# Tuning a minibinder against the ATP-cone domain of NrdR

The surface this binder covers is mostly helical, mixing hydrophobic and charged side chains, and is bordered by a basic loop and the domain's C-terminal tail. It belongs to the ATP-cone domain of the transcriptional repressor NrdR from *Bordetella petrii*. The 66-residue minibinder meets it with two helices, their connecting loop and an extended C-terminal loop.

Target sequence: PSVVKRNGSRSDYDTAKLRASLSLALRKRPVSTDQVDSVVARIEETLLASGQREVSTERIGELVMAELKKLDKVGYVRFASVYKNFEDIGE

Starting binder: SEAERRAKIARIKQLYRELKEMVERYGDLPNNPEIDKELLAKHDEMKQLLKETGEEGKVKFGAKNL

Predicted complex (target, then binder):
């Protein structure tokens, strides 16, 4: 499916980008490649089951955060700190 | 009060900067339980302040690739 960013731009969904984002958040953490593979598979199944041709980066990010929260809390916070935007706070 | 609200918002922004800095500085180093504890505590404080100020809905995913 196509991934739609907040600004409306589009790209194709890319498993390698998803895995890289997870690997970055989980660097040096005690999490196996099998665990990462399982997370990727579950996210992909959820996206396919939705049947939507387009998916927002927000949706993908929320799926990633839900998985990381169960997998490794430090990785979860790292991901949130890197990928979430707090600039609108107080606006 | 409005002064309290503004102080909480400023604290959220400070915590966000500190969290990003910690991830950049410590993310490639060997795991350190004290750094992990600090990271988690800052995140928890930021989440609580977001709830107290009603600003949770303004936190969105950025332009960074997923």
């Amino acid at each position: 499916p196509s991934v739609v960013k907040r600004n409306g731009s589009r790209s194709d969904y890319d498993t390698a980008k998803l895995r890289a984002s997870l690997s970055l958040a989980l660097r040096k953490r005690p999490v196996s490649t099998d665990q990462v593979d399982s997370v990727v598979a579950r996210i992909e199944e959820t996206l396919l089951a939705s049947g939507q041709r387009e998916v927002s980066t927000e949706r993908i990010g929320e799926l990633v955060m839900a998985e990381l929260k169960k997998l490794d809390k430090v990785g979860y916070v790292r991901f949130a700190s890197v990928y979430k935007n707090f600039e609108d706070i107080g606006e | 009060s409005e002064a309290e609200r503004r102080a909480k918002i400023a604290r959220i922004k400070q915590l966000y900067r500190e969290l990003k800095e910690m991830v950049e500085r410590y993310g490639d180093l060997p795991n350190n339980p004290e750094i992990d504890k600090e990271l988690l505590a800052k995140h928890d404080e930021m989440k609580q302040l977001l709830k107290e100020t009603g600003e949770e809905g303004k936190v969105k995913f950025g332009a960074k690739n997923l």

All structures and outcomes here are computed predictions, untested by experiment. Each mutant is made from and compared with the baseline, the best design so far. Replacements are always in the binder, and target residues are identified as such.

## Alanine in place of Asp36, isoleucine in place of Gly62

This mutant scores far below the starting design. In the baseline, Asp36 on helix 2 forms a salt bridge with target Arg29, and Gly62 in the C-terminal loop makes a backbone hydrogen bond with target Tyr83. Alanine removes the charge, and branched isoleucine may restrict the loop, but the mutant cannot be placed reliably enough to tell which matters.

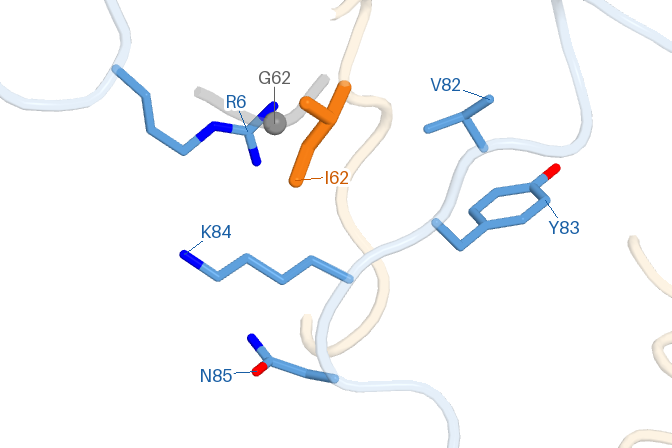
Isoleucine (orange) in place of Gly62 (gray), with target Val82, Tyr83 and Lys84 in blue. Each close-up shows one of several predicted models, with close polar atoms joined by dashes; a bond that most other predictions lack is treated as absent in the text.

## Leucine in place of Met46, tryptophan in place of Glu55

Computed binding goes down. Leu46 on helix 2 rests against target Phe86, as methionine does. Trp55 in the C-terminal loop still touches target Ile89 but lacks glutamate's hydrogen bond to the backbone of target Gly90. Binder Ile12 and Lys13 also lose target Ile89, suggesting a disturbed hold on the tail.

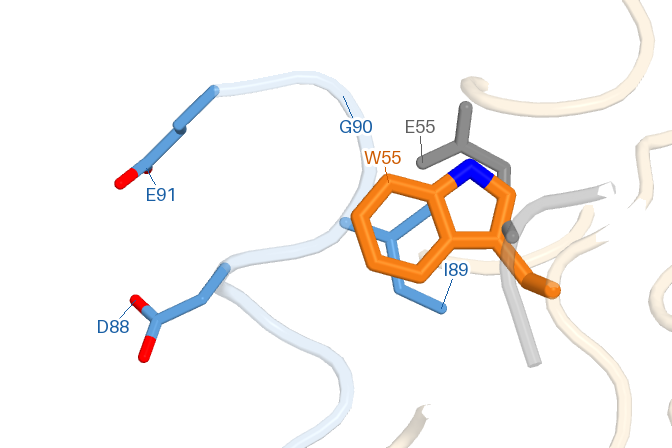
Tryptophan in place of Glu55, with target Ile89 and Gly90.

## Phenylalanine in place of Tyr16, asparagine in place of Phe61

The modelled interface deteriorates. Phe61 reaches from the C-terminal loop into a site that includes target Met65, Phe79, Tyr83 and Lys84; of these, the small, polar asparagine retains only Tyr83. On helix 1, Phe16 keeps contact with target Phe86 but has no hydroxyl to bond with the backbone of target Lys84. Either loss could contribute.

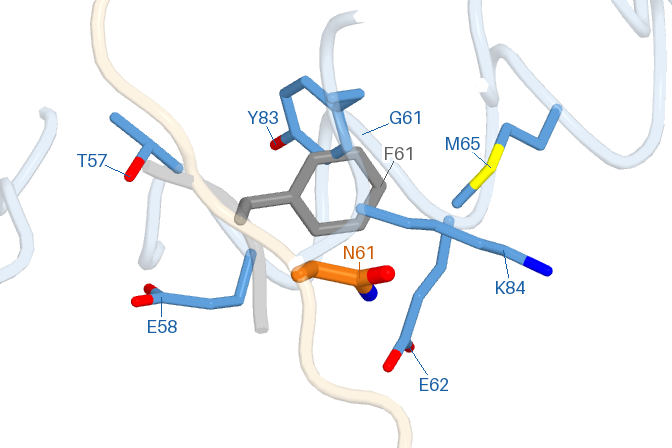
Asparagine in place of Phe61, with target Met65, Tyr83 and Lys84.

## Leucine in place of Phe61, glutamine in place of Ala63

The mutant scores about level with the baseline, and neither replacement is kept. Leu61 lies against target Glu58, Glu62 and Tyr83 but misses target Met65 and Phe79. Nearby, Gln63 adds hydrogen bonds to the backbone of target Arg6 and Asn7, where alanine has no lasting contact. Leucine may be an adequate hydrophobic substitute, or glutamine may offset its cost.

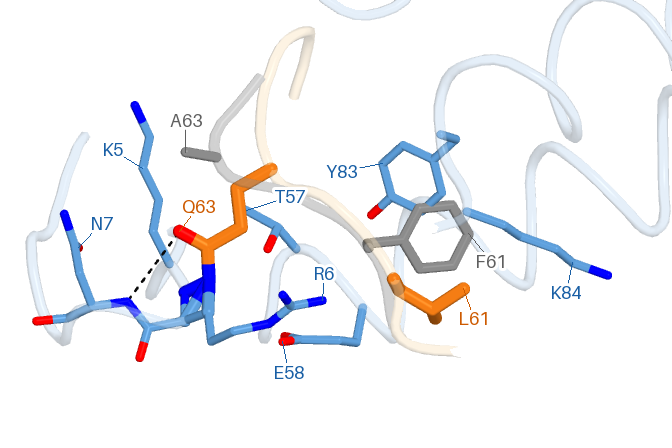
Leucine in place of Phe61 and glutamine in place of Ala63, with target Arg6, Asn7 and Tyr83.

## Aspartate in place of Asn31, asparagine in place of Phe61

The result is a poorer predicted binder. In the connecting loop, Asp31 trades hydrogen bonds with target Lys28 and Arg29 for a salt bridge to the latter. Asn61 again forfeits most of the ring's packing, which the new charge pair apparently fails to make up for.

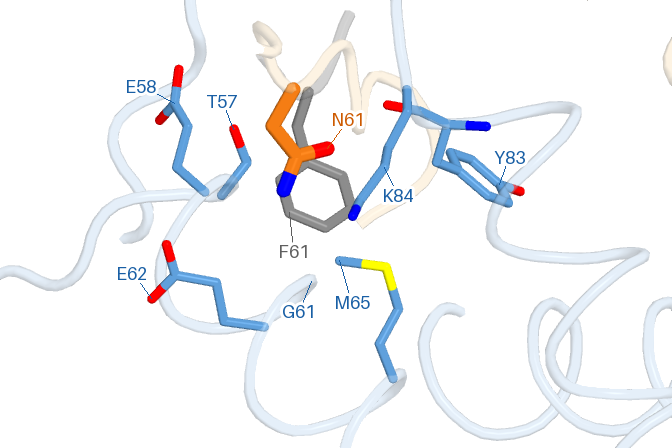
Asparagine in place of Phe61, with target Glu58, Met65 and Tyr83.

## Alanine in place of Val23, asparagine in place of Phe61

This pair underperforms in silico. Ala23 on helix 1 still touches target Arg78 but loses the backbone hydrogen bond to target Arg27. Asn61 finds hydrogen bonds with target Glu58 and Tyr83, yet these seem a poor exchange for broad nonpolar contact.

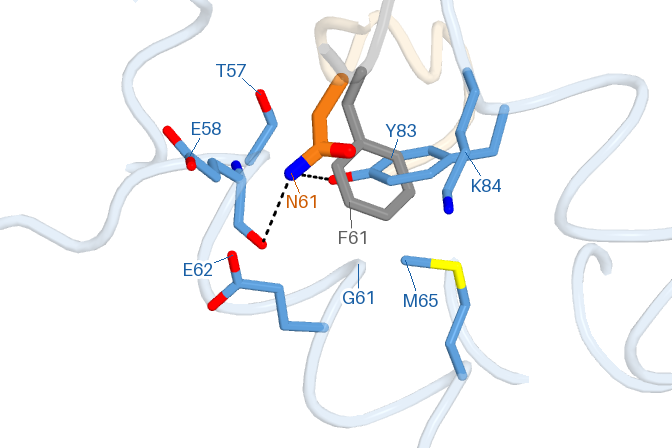
Asparagine in place of Phe61, with target Glu58 and Tyr83.

## Alanine in place of Val23, asparagine in place of Lys64

The mutant scores below the baseline. The backbone at position 23 bonds to target Arg78 instead of Arg27, while Asn64 in the C-terminal loop leaves target Val82 and Tyr83 for target Lys5. Binder Ile9, Ile12 and Lys13 all lose target Ile89, so the cost may extend well beyond the replaced positions.

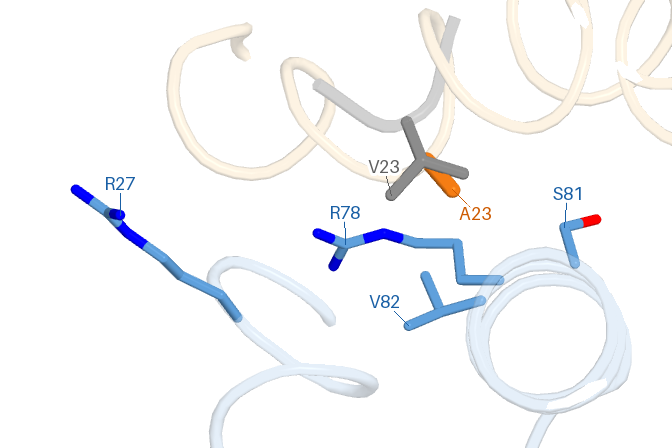
Alanine in place of Val23, with target Arg27 and Arg78.

## Tryptophan in place of Asp36, asparagine in place of Glu55

Computed binding drops sharply. Two acids disappear, one paired with target Arg29 and the other bonded to the backbone of target Gly90. No dependable complex emerges, so the new contacts are unknown. Still, a second large setback involving Asp36 suggests that its small, negative side chain suits the basic loop.

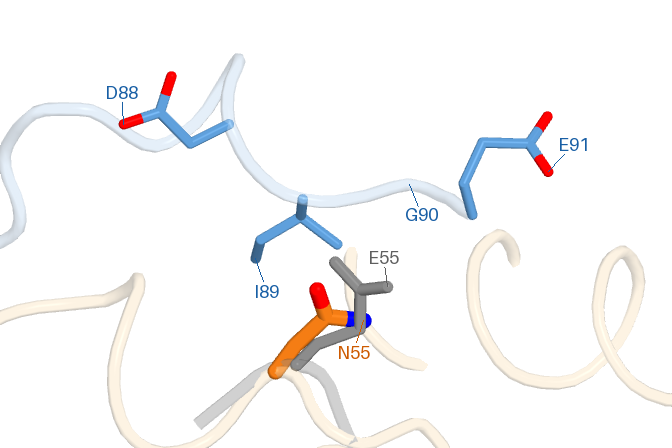
Asparagine in place of Glu55, with target Ile89 and Gly90 and the old binder overlaid on the new pose.

## Glutamate in place of Val23, isoleucine in place of Lys64

This is a much poorer predicted binder. Glu23 forms salt bridges with target Arg27 and Arg78, and Ile64 moves from target Val82 and Tyr83 to target Ser21, Thr57 and Phe79. The whole binder shifts, however, and its Ile12 and Lys13 release target Ile89. Attractive local pairings may come at the expense of overall fit.

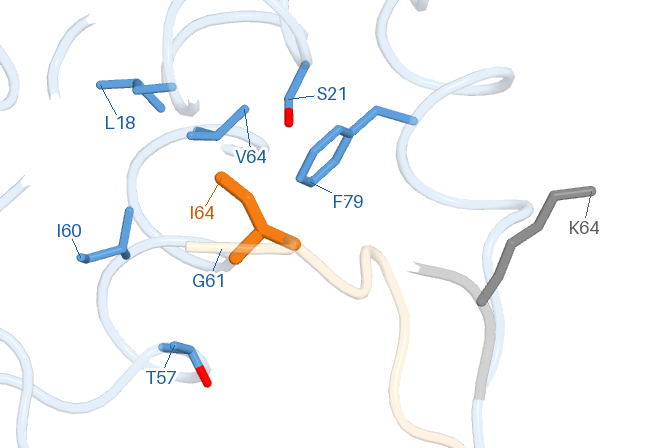
Isoleucine in place of Lys64, with target Ser21, Thr57 and Phe79 and the old binder overlaid on the new pose.

## Valine in place of Tyr16, aspartate in place of Asn31

In silico, the mutant underperforms. Val16 touches target Phe86 but cannot supply tyrosine's hydrogen bond, and helix 1 loses its packing against target Ile89. Asp31 again pairs with target Arg29 while giving up the bond to the backbone of target Lys28. The two effects cannot be separated.

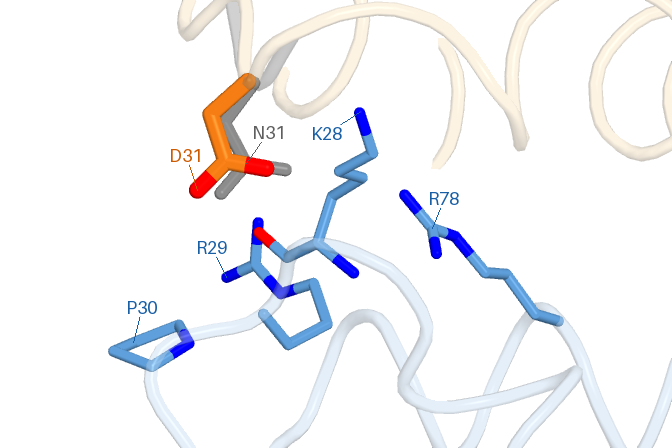
Aspartate in place of Asn31, with target Lys28 and Arg29.

## Serine in place of Leu39, tryptophan in place of Lys64

The modelled interface deteriorates severely. In the baseline, Leu39 on helix 2 covers target Val77, and Lys64 lies along target Val82 and Tyr83. Serine could leave a hydrophobic patch uncovered and tryptophan could crowd the loop, but the binder's placement is too uncertain to show either.

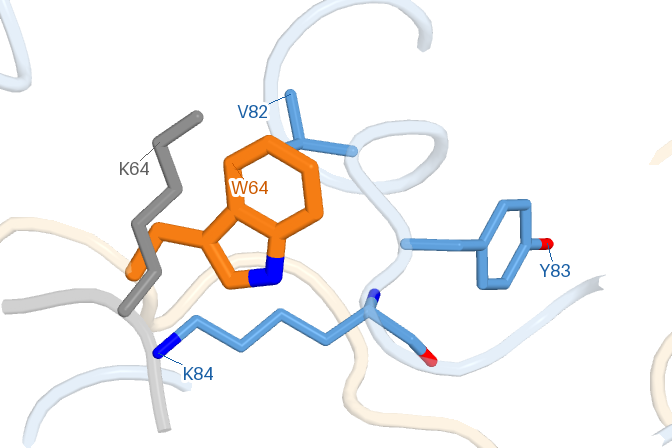
Tryptophan in place of Lys64, with target Val82 and Tyr83.

## Leucine in place of Ile9, arginine in place of Phe61

Computed binding falls. Leu9 on helix 1 preserves the contacts with target Ile89 and Gly90. Arg61 gains a salt bridge to target Glu62 but loses target Phe79 and Tyr83, making it the likelier cause: this site seems to value packing against its aromatic rings over charge pairing.

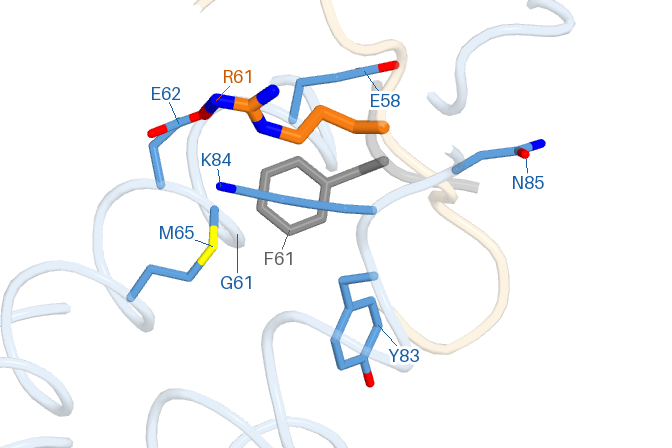
Arginine in place of Phe61, with target Glu62, Met65 and Tyr83.

## Histidine in place of Tyr16, leucine in place of Lys20

This mutant outperforms the starting design in silico and becomes the baseline. His16 keeps a ring against target Phe86 and moves its hydrogen bond from the backbone of target Lys84 to that of Ser81. One turn along helix 1, where lysine only grazes target Ser81, Leu20 settles against both Ser81 and its neighbour Val82. A compact polar ring and added hydrophobic contact plausibly fit this stretch better, though neither is tested alone.

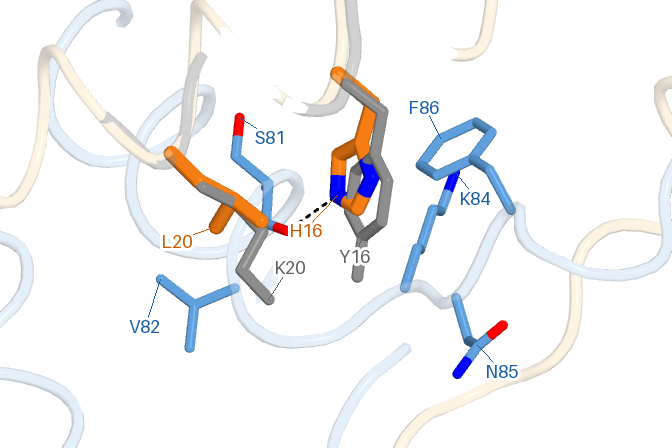
Histidine in place of Tyr16 and leucine in place of Lys20, with target Ser81, Val82 and Phe86.

## Valine in place of Ile12, methionine in place of Lys47

Computed binding is essentially unchanged, and the baseline stands. Val12 on helix 1 maintains isoleucine's contacts with target Phe86 and Ile89. Met47 on helix 2 removes a positive charge near target Lys69 but only brushes target Lys84. Easing that possible repulsion brings no evident net gain.

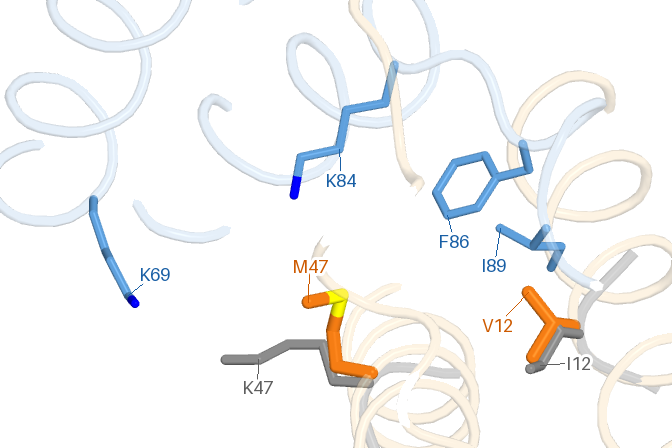
Valine in place of Ile12 and methionine in place of Lys47, with target Lys69, Phe86 and Ile89.

## Proline in place of Asn31, methionine in place of Lys47

The modelled interface improves, and both replacements are carried forward. Pro31 gives up asparagine's hydrogen bonds and merely skims target Lys28 and Arg29, while Met47 behaves as before. Since methionine brings no gain alongside Val12, proline is the likelier contributor. The contacts do not explain the benefit; proline may stiffen the connecting loop in a useful shape.

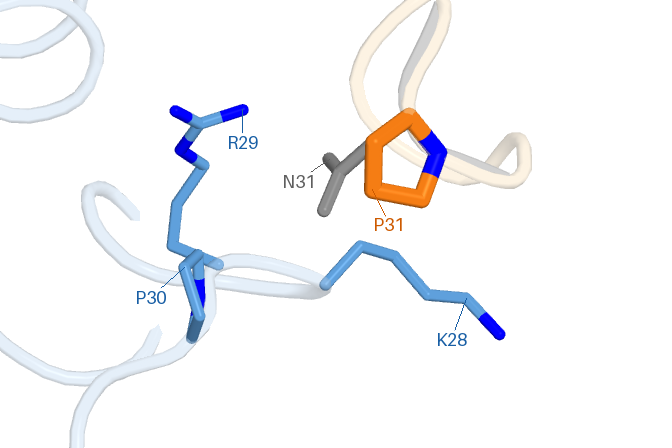
Proline in place of Asn31, with target Lys28, Arg29 and Pro30.

## Valine in place of Ile12, valine in place of Leu50

The mutant roughly ties the baseline in silico and is set aside. Val12 still meets target Phe86 and Ile89, and Val50 on helix 2 still reaches target Phe86. Both positions appear to tolerate a smaller hydrophobic side chain.

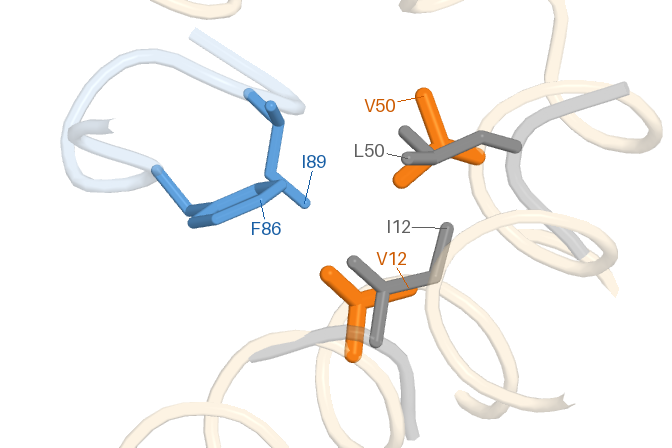
Valines in place of Ile12 and Leu50, with target Phe86 and Ile89.

## Glutamine in place of Arg6, phenylalanine in place of His43

This mutant scores slightly above the baseline and takes its place. Phe43 on helix 2 keeps histidine's contacts with target Tyr76 and Val77 and adds target Ala80, a largely nonpolar patch that should suit a phenyl ring. Gln6 on helix 1 just reaches target Gly90, whereas arginine has no consistent partner. Phe43 offers the readier explanation, though its effect is not isolated.

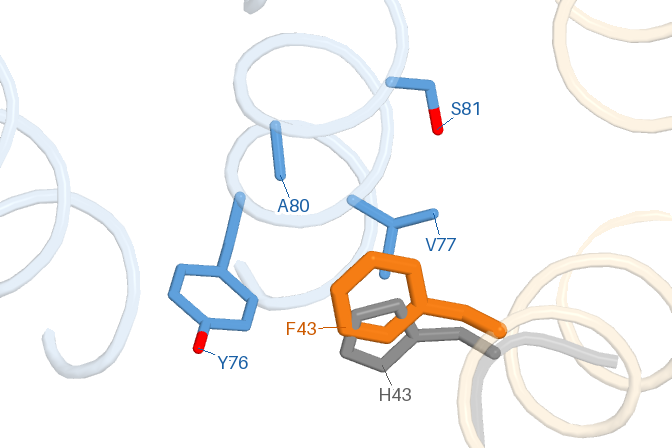
Phenylalanine in place of His43, with target Tyr76, Val77 and Ala80.

## Alanine in place of Val23, histidine in place of Gly57

Computed binding goes down steeply. Ala23 retains its backbone bond to target Arg27 but loses the packing against target Arg78, and binder Lys13 loses hydrogen bonds to the target's tail. Neither residue at position 57 steadily engages the target. The C-terminal loop may need glycine's flexibility, but the contacts alone hardly account for so large a fall.

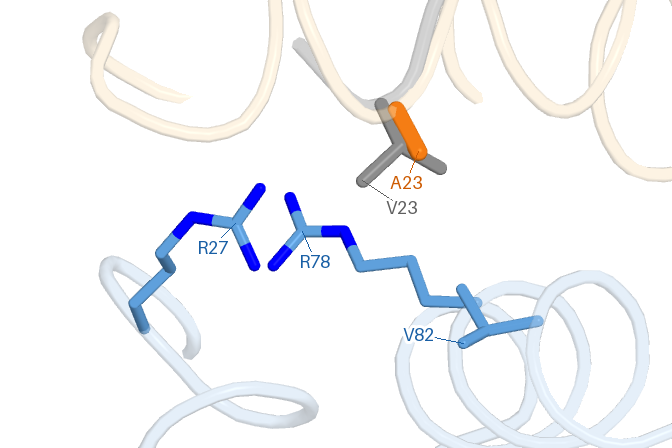
Alanine in place of Val23, with target Arg27, Arg78 and Val82.

## Glutamine in place of Leu19, glutamate in place of Asp28

The mutant is a poorer predicted binder than the baseline. Glu28 in the connecting loop preserves the salt bridge to target Arg27. Gln19 on helix 1 adds a hydrogen bond to target Ser81, which leucine scarcely contacts, but binder Leu50 loses target Phe86 and Ile89. Leu19 may support the binder's own core, or the longer acid may displace the loop.

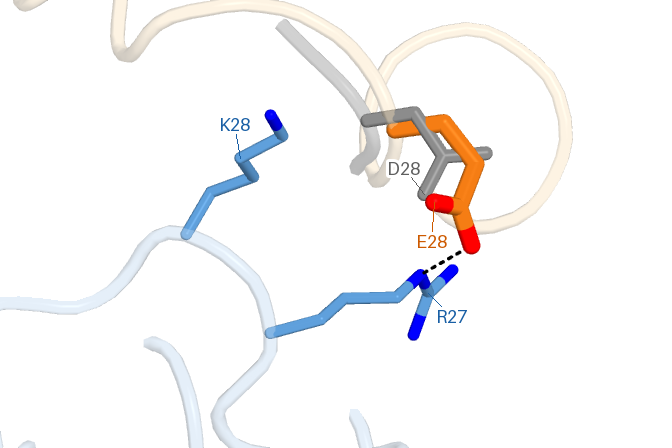
Glutamate in place of Asp28, with target Arg27 and Lys28.

## The resulting design

The best design carries Gln6, His16, Leu20, Pro31, Phe43 and Met47. It is a far better predicted binder than the starting design, with a confidently modelled interface.

Final binder: SEAERQAKIARIKQLHRELLEMVERYGDLPPNPEIDKELLAKFDEMMQLLKETGEEGKVKFGAKNL

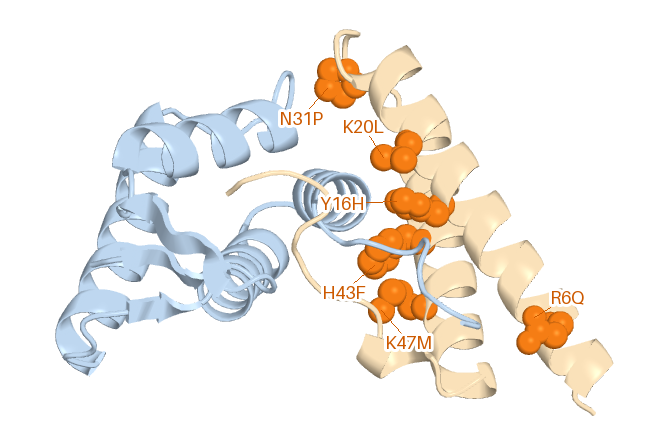
The final complex, with the target pale blue, the binder pale orange and the replaced side chains as orange spheres.

## What this target wants from a binder

Because replacements come in pairs, the preference at each position is an inference. The predictions favor hydrophobic cover for the target's helical surface: Phe61 against target Met65, Phe79 and Tyr83; Leu39 and Phe43 around target Val77; and Leu20 over target Ser81 and Val82. Position 16 appears to suit a ring that can also donate a hydrogen bond. Nonpolar side chains at 9, 12, 46 and 50 hold target Phe86 and Ile89, with some latitude in size.

At the basic loop, the predictions favor keeping Asp28 and Asp36 opposite target Arg27 and Arg29, with valine at 23 and proline at 31. They also favor retaining Glu55, Gly57, Gly62 and Lys64 in the binder's C-terminal loop.

They argue against polar side chains at 19, 39 and 61, and against adding a salt bridge at the cost of existing contacts: the new charge pairs at 23, 31 and 61 all occur in poorer predicted binders.